Improving a helical minibinder against a coil containing protein

The target is a coil containing protein, and the chain used here may be just one domain of it.

Target sequence: MKKYPQEKFNSVNQYMNELEETIEILELEISRLKIWRNENFFHNGTAIGHMNMEYRTRLKKEVARLREELKDRDETRKLFDSTYEK

The site of interest spans two helical stretches and the loop that follows the first, with a mix of charged, polar and aromatic side chains. The binder is a 91-residue minibinder.

Starting binder sequence: GLLPQDEAVVARVVAGLREDALEDLGWGIKIDRVVDTVREEREEAIDYVPAWVRETGSGSPADLDARAARIADAIRRQIDDVLDELERRYR

Backbone model:
């Protein structure tokens, strides 16, 4: 009977938790930056408003990247679980 | 019936959300996620419209509300067309 490699399982779970926390923080910041989107749409925008919208776009891309990494790690965890679940 | 300044705002909202969606798709974000984001941001832009109409308009409260409703309807219709286009292209 194979023993569950606890160290590897704990490392994957901890990393996934860290990704989820990072995503939550970034999504809150993306939400806070919405004020600049409406200012740009309705008031012709400012240099600061455009810079904040570019930053918001970079944050959205980072969230997308982190969600893909989270999916990849979850797939690895499921494979790992199926290998050791008996 | 939209005023020219209202058409300009609708155009900016629609173009901005469309360009953001296309950029997200180009970065590999999944179509379902992009569509959800566009819908959320559409409604947030619409929520701003009554305040903007009061800031830029004159007339009775009923006239301002009707103007705001026409702007909101235009944004919804045009964004729905954008979403239909994107789903046909990327799904």
């Amino acid at each position: 009977m194979k023993k569950y490699p606890q160290e590897k399982f704990n490392s994957v779970n901890q990393y996934m938790n860290e990704l989820e926390e990072t995503i939550e923080i970034l999504e809150l910041e993306i939400s806070r930056l919405k004020i600049w989107r409406n200012e740009n749409f309705f008031h012709n925008g400012t240099a600061i408003g455009h810079m904040n919208m570019e930053y918001r776009t970079r944050l959205k891309k980072e969230v997308a990247r982190l969600r893909e990494e989270l999916k990849d790690r979850d797939e690895t965890r499921k494979l790992f679980d199926s290998t050791y679940e008996k | 019936g939209l005023l020219p300044q209202d058409e300009a705002v609708v155009a900016r909202v629609v173009a901005g959300l469309r360009e953001d969606a296309l950029e997200d798709l180009g970065w590999g974000i999944k179509i379902d996620r992009v569509v959800d984001t566009v819908r959320e941001e559409r409604e947030e832009a619409i929520d701003y419209v009554p305040a903007w109409v009061r800031e830029t308009g004159s007339g009775s409260p009923a006239d301002l509300d009707a103007r705001a409703a026409r702007i909101a309807d235009a944004i919804r219709r045009q964004i729905d067309d954008v979403l239909d286009e994107l789903e046909r292209r990327y799904r």

All structures and outcomes here are predictions from a structural model, unverified by experiment. Each mutant is built on the current lead, meaning the best design so far, and compared with it. Mutations always refer to the binder. The first lead is the starting design, which the model cannot place on the target with confidence.

For this binder, p.Arg12Asn/p.Glu41Gln is predicted to hinder binding. The mutations remove a positive charge from helix 1 and a negative charge from helix 2. Neither design settles into a reliable pose, so contacts cannot explain the difference, and the starting design stays the lead.

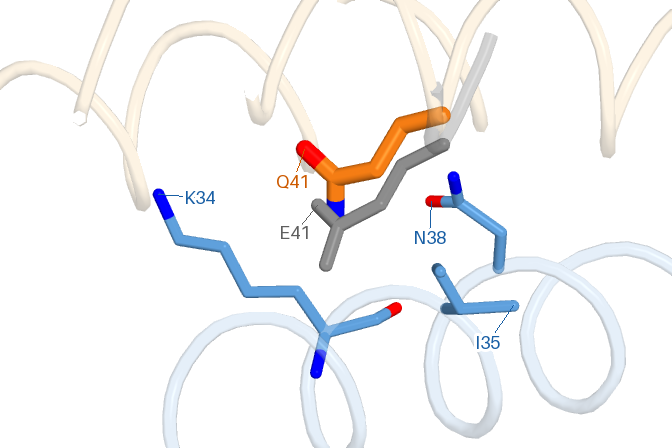
p.Glu41Gln with the old binder laid onto the new pose, showing the old side chain in gray, the new in orange, and target Lys34, Ile35 and Asn38 in blue. Throughout, dashed lines are the polar contacts of just the one model drawn; the text follows the consensus of the predictions, so the two can differ.

If p.Glu41Asp is applied, predicted binding goes up. A credible pose now emerges, in which Asp41 forms salt bridges with target Lys34 and Arg37 and rests against the arginine. Glutamate carries the same charge, so the benefit probably comes from holding the carboxylate one carbon closer to the helix. This mutant becomes the current lead.

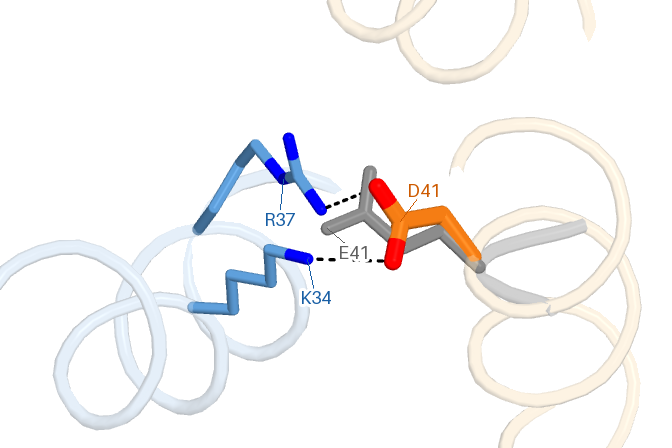
p.Glu41Asp near target Lys34 and Arg37, with the old binder laid onto the new pose.

The model says p.Val13Lys/p.Glu55Arg greatly weakens the interface. In the lead, Val13 in helix 1 lies against target Phe41 and Phe42, while Glu55 in helix 2 hydrogen-bonds to target His43. The mutant has no dependable pose. A charged lysine is likely a poor neighbor for two phenyl rings, but the charge reversal at 55 could also be responsible. The pair is dropped.

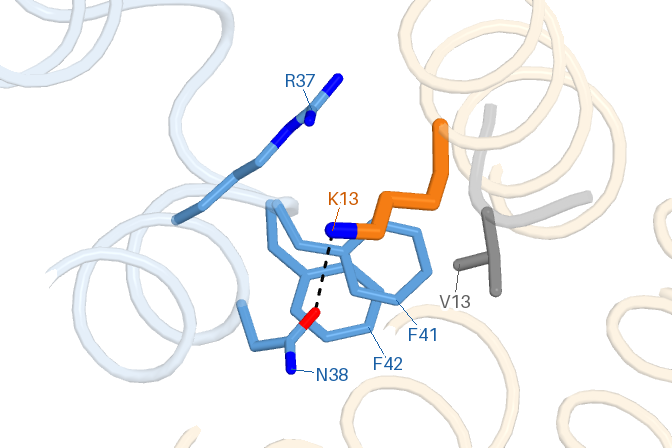
p.Val13Lys beside target Arg37, Asn38, Phe41 and Phe42.

Setting p.Arg12Met against the current lead, the predicted advantage goes to the lead. Arg12 touches target Phe41 and donates a hydrogen bond to its backbone. Methionine keeps a long, flexible chain but cannot donate that bond, and the pose becomes uncertain. This single change suggests that the polar tip of arginine helps locate the binder on the loop.

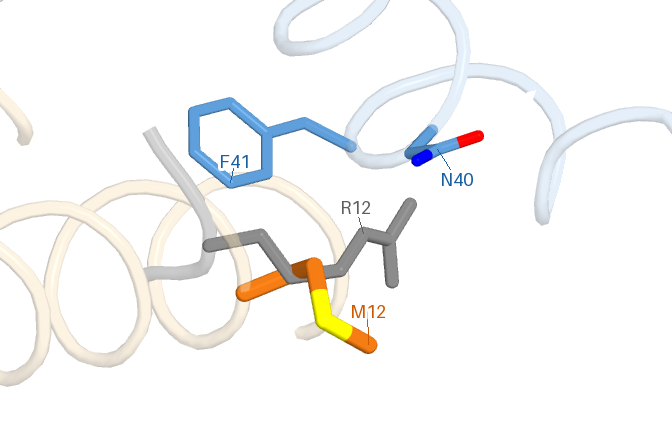
p.Arg12Met beside target Asn40 and Phe41.

For the p.Glu44Gln/p.Tyr48Gln mutant, predicted affinity rises. Both positions lie in helix 2. Glu44 only grazes target Asn38, whereas Gln44 packs against it and hydrogen-bonds to its backbone. Tyr48 leans on target Asn38, Glu39 and Phe42; Gln48 instead bonds to the backbone of Asn38 and Phe41 and contacts both phenylalanines. Amides can donate to exposed backbone carbonyls, which may explain the fit.

The pose also shifts. Binder Glu23 gains a hydrogen bond to target Thr57, Trp27 reaches target Lys60, and Asp41 trades its salt bridge with Arg37 for a hydrogen bond to Asn38. Binder Arg12 stops packing against Phe41, and Trp52 loses a bond to the Phe42 backbone. Both mutations are carried forward, with no way to divide the credit.

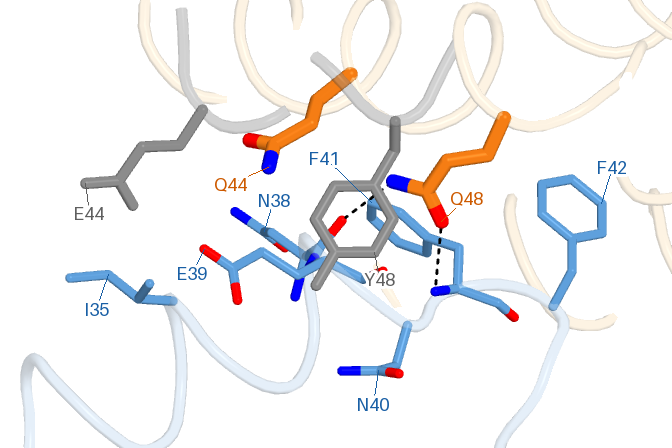
p.Glu44Gln/p.Tyr48Gln with target Ile35 and Asn38 through Phe42.

In this binder, p.Gly16Trp/p.Trp27Asp is expected to hinder binding. In helix 1, Gly16 hardly reaches target Arg37, while Trp16 covers Arg37, Phe41 and Gly49. Further along, Asp27 gains a salt bridge with target Lys60 but gives up the tryptophan's packing against Lys60, Lys61 and Ala64. The lost surface may matter more than the new contacts, or the bulk at 16 may be awkward. Neither mutation is kept.

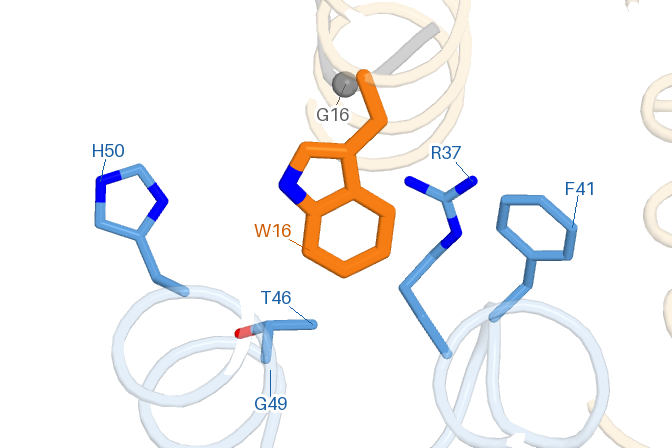
p.Gly16Trp among target Arg37, Phe41, Thr46, Gly49 and His50.

With p.Glu23Lys/p.Gln44Arg/p.Glu55Asp applied, modelled binding goes down sharply. Glu23 in helix 1 bonds to target Thr57 and pairs with Lys60, but Lys23 merely brushes target Glu54. Arg44 still touches Asn38 without the backbone bond, and the shorter Asp55 loses His43. Binder Arg12 gains loop contacts, yet the salt bridges from Asp24 to target Lys60 and Asp41 to target Lys34 disappear. Adding positive charge opposite a lysine-rich surface is a plausible cause, and the lead is unchanged.

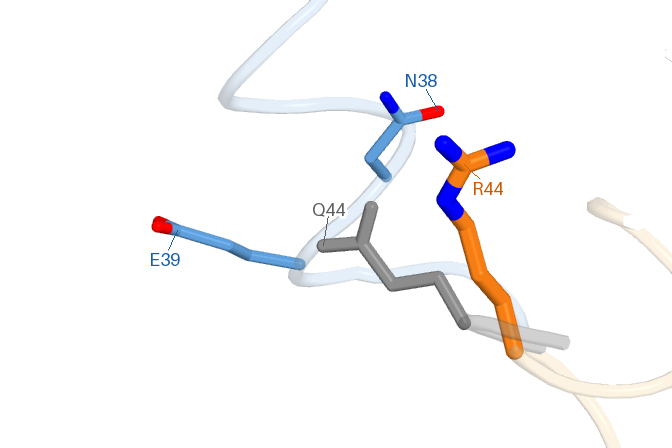
p.Gln44Arg beside target Asn38 and Glu39.

According to the model, p.Val13Ile/p.Trp27Phe/p.Trp52Tyr strengthens the interface. Each mutation preserves the broad character of its position. Ile13 meets target Phe41 and Phe42 as valine does, with one more carbon. Phe27 retains target Lys60 and Lys61, though not Ala64, and Tyr52 in helix 2 takes over the tryptophan's contact with Phe42. Elsewhere, binder Arg12 gains a hydrogen bond to target Asn44 and packing against Gly45, while Ile71 in helix 3 reaches Phe42. A snugger fit around the loop may be the reason, and all three mutations enter the current lead together.

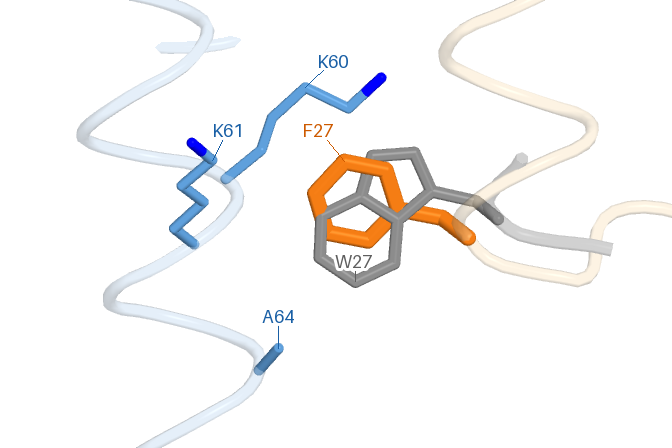
p.Trp27Phe next to target Lys60, Lys61 and Ala64.

Between p.Arg12Gln/p.Gly16Tyr/p.Gln48Asn and the current lead, the prediction favors the lead by a wide margin. Gln12 only touches target Asn44, losing both of the arginine's hydrogen bonds. Tyr16 adds contacts with target Arg37, Asn44 and Met53, including a bond to the Asn44 backbone. Asn48 keeps the bond to Asn38 but loses the one to Phe41 and the contact with Phe42. The binder moves, and although Asp20 gains salt bridges with target Arg56 and Lys60, Ile13 leaves Phe42 and Leu17 leaves Phe41. The new contacts apparently cannot make up for a looser hold on the loop.

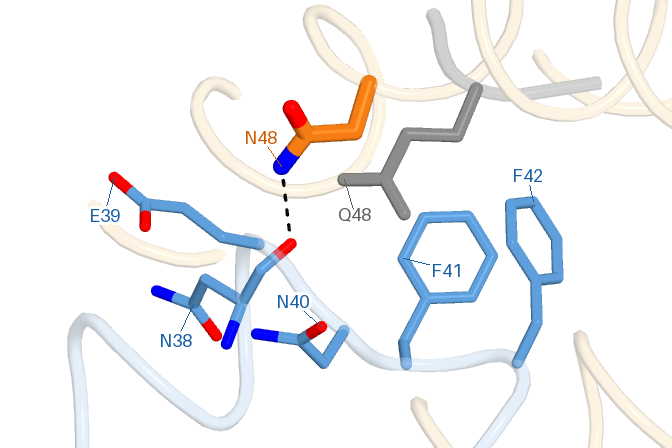
p.Gln48Asn facing target Asn38 through Phe42.

For p.Phe27Tyr/p.Glu55Gln, computed affinity falls relative to the current lead. Tyr27 contacts target Lys60 and Ala64 in place of Lys60 and Lys61, and binder Glu23 stops packing against Thr57. Gln55 keeps the hydrogen bond to target His43 but has no charge. These modest differences do not clearly explain the decline, and both mutations are set aside.

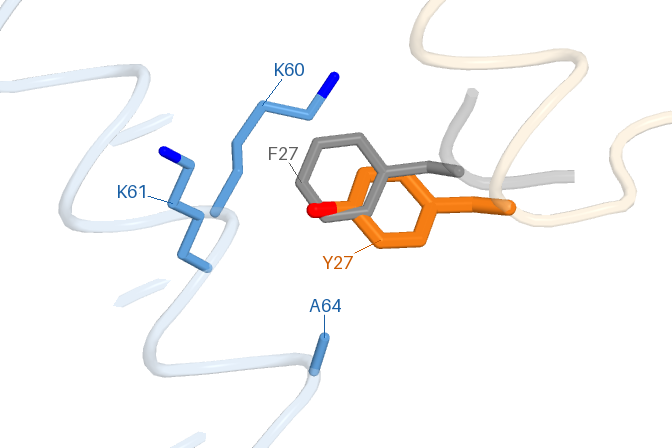
p.Phe27Tyr next to target Lys60, Lys61 and Ala64.

For this binder, p.Arg12Glu/p.Val49His is predicted to hinder binding severely. Glutamate cannot donate the hydrogen bonds that Arg12 makes to the target loop, and histidine puts a larger, polar ring where Val49 in helix 2 meets target Phe42. Either could account for the model's failure to find a convincing pose. The lead stands.

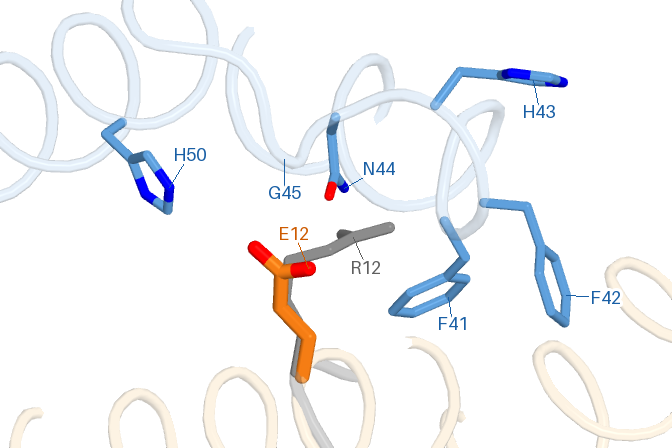
p.Arg12Glu near target Phe41 through Gly45 and His50, with the mutant laid onto the earlier design's pose.

If p.Glu23Arg is introduced, expected binding drops steeply. Arg23 still touches and hydrogen-bonds to target Thr57, but the packing and salt bridge with Lys60 are gone. Binder Asp41 regains its salt bridge with target Arg37, which does not rescue the design. As a lone mutation, this is good evidence that position 23 benefits from a negative charge facing Lys60. Glutamate stays.

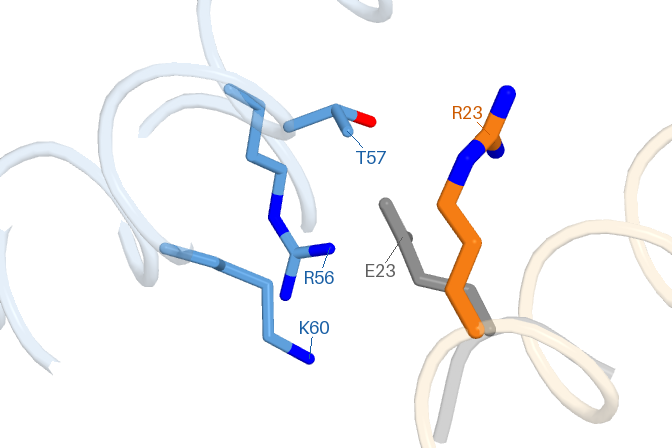
p.Glu23Arg near target Arg56, Thr57 and Lys60.

The model says p.Gln48Met leaves the strength of the interface about the same. Met48 gives up both backbone hydrogen bonds and packs against target Glu39, Phe41 and Phe42. Binder Gln44 switches from the backbone of Asn38 to its side chain, Phe27 gains target Ala64, and Ile71 loses Phe42. The glutamine's bonds thus appear replaceable by nonpolar packing from a side chain of similar length. With no clear gain, the lead keeps Gln48.

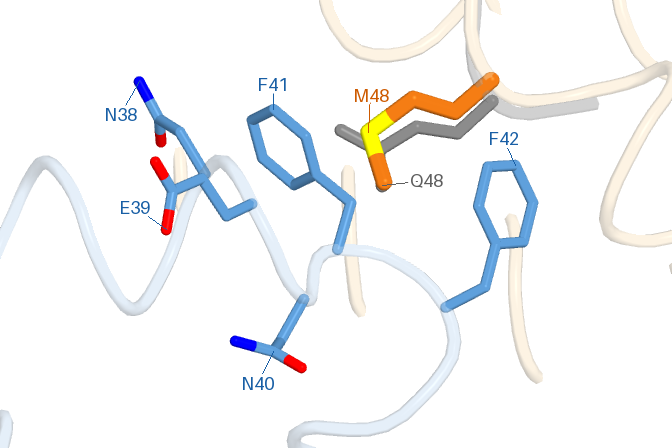
p.Gln48Met facing target Asn38 through Phe42.

Comparing p.Asp24Arg/p.Phe27Arg/p.Asp41Leu with the current lead, the predicted advantage lies heavily with the lead. The mutations remove the salt bridges from Asp24 to target Lys60 and from Asp41 to target Lys34, along with the ring that rests on Lys60 and Lys61. No trustworthy pose remains. Repulsion between the two new arginines and those lysines is a likely contributor, though the three effects cannot be separated.

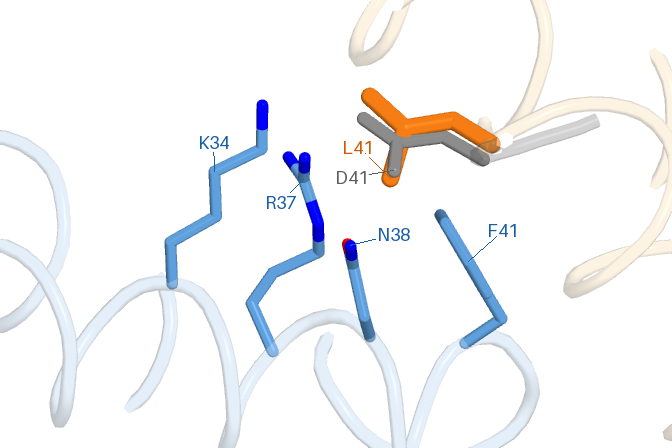
p.Asp41Leu near target Lys34, Arg37, Asn38 and Phe41, with the mutant laid onto the earlier design's pose.

For the p.Gln48Asn/p.Val49Ile mutant, predicted affinity falls a long way. Both original residues pack against target Phe42, and without them the model cannot place the binder reliably. Asparagine may be too short to do what glutamine or methionine does at 48, or isoleucine may crowd the ring. Neither is retained.

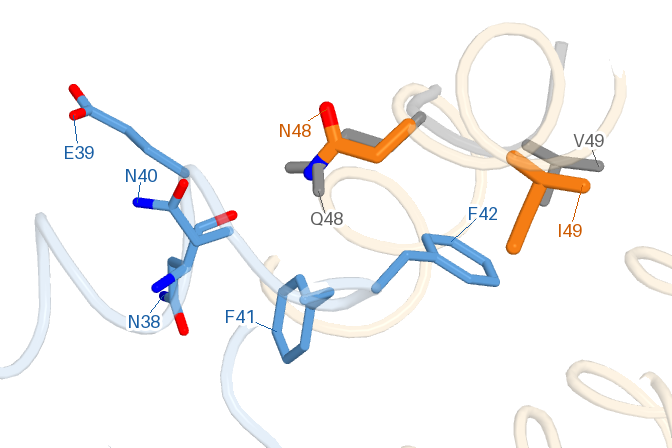
p.Gln48Asn/p.Val49Ile facing target Asn38 through Phe42, with the mutant laid onto the earlier design's pose.

In this binder, p.Glu23Asn is expected to hinder binding. Asn23 hydrogen-bonds to target Lys60 but forms no salt bridge and loses Thr57. The penalty is milder than with arginine, consistent with a neutral residue forfeiting the attraction without adding repulsion. Glutamate offers both the charge and the reach, and it remains.

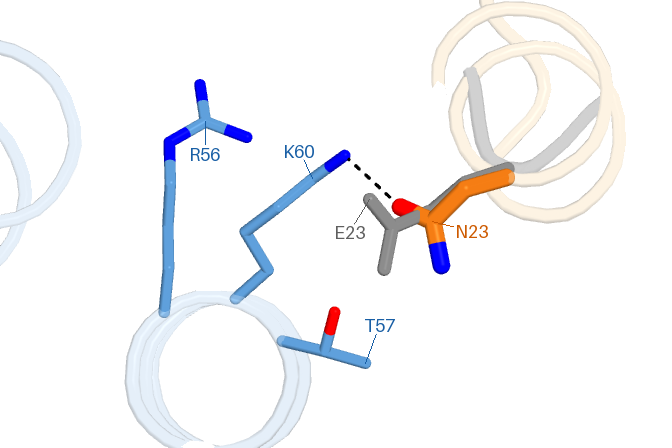
p.Glu23Asn near target Arg56, Thr57 and Lys60.

The best design overall is therefore p.Val13Ile/p.Trp27Phe/p.Glu41Asp/p.Glu44Gln/p.Tyr48Gln/p.Trp52Tyr. Its predicted binding is far better than that of the start, and its interface is modelled with confidence.

Final binder sequence: GLLPQDEAVVARIVAGLREDALEDLGFGIKIDRVVDTVREDREQAIDQVPAYVRETGSGSPADLDARAARIADAIRRQIDDVLDELERRYR

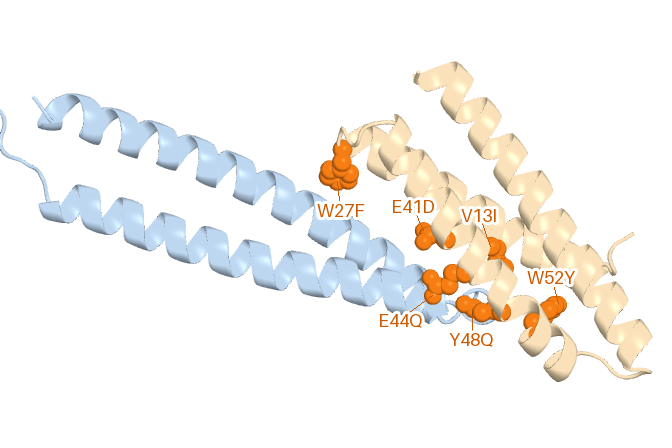
The whole final complex, with the target in pale blue, the binder in pale orange, and side chains that differ from the start as orange spheres.

The predictions favor a binder that surrounds target Phe41 and Phe42 with closely fitting, largely nonpolar side chains, here Val9, Ile13, Leu17, Ala45, Val49, Tyr52 and Ile71. Around this core they favor hydrogen bonds: Arg12 to the target's Phe41 backbone and Asn44, Gln44 to the Asn38 backbone, and Glu55 to His43. Position 48 seems to need a fairly long, flexible side chain, with glutamine and methionine serving about equally.

The target's basic residues are best met by acids: a short aspartate at binder position 41 for Lys34, Asp20 for Arg37, and Glu23 and Asp24 for Lys60. An aromatic ring at 27, phenylalanine in the best design, covers Lys60 and Lys61.

The clearest things to avoid, each shown by a single mutation, are losing the arginine at 12 and neutralizing or reversing the charge at 23. Combined mutations also argue, less firmly, against large aromatics at 16, asparagine at 48, charged or polar replacements at 13 and 49, and extra positive charge opposite the target's lysines.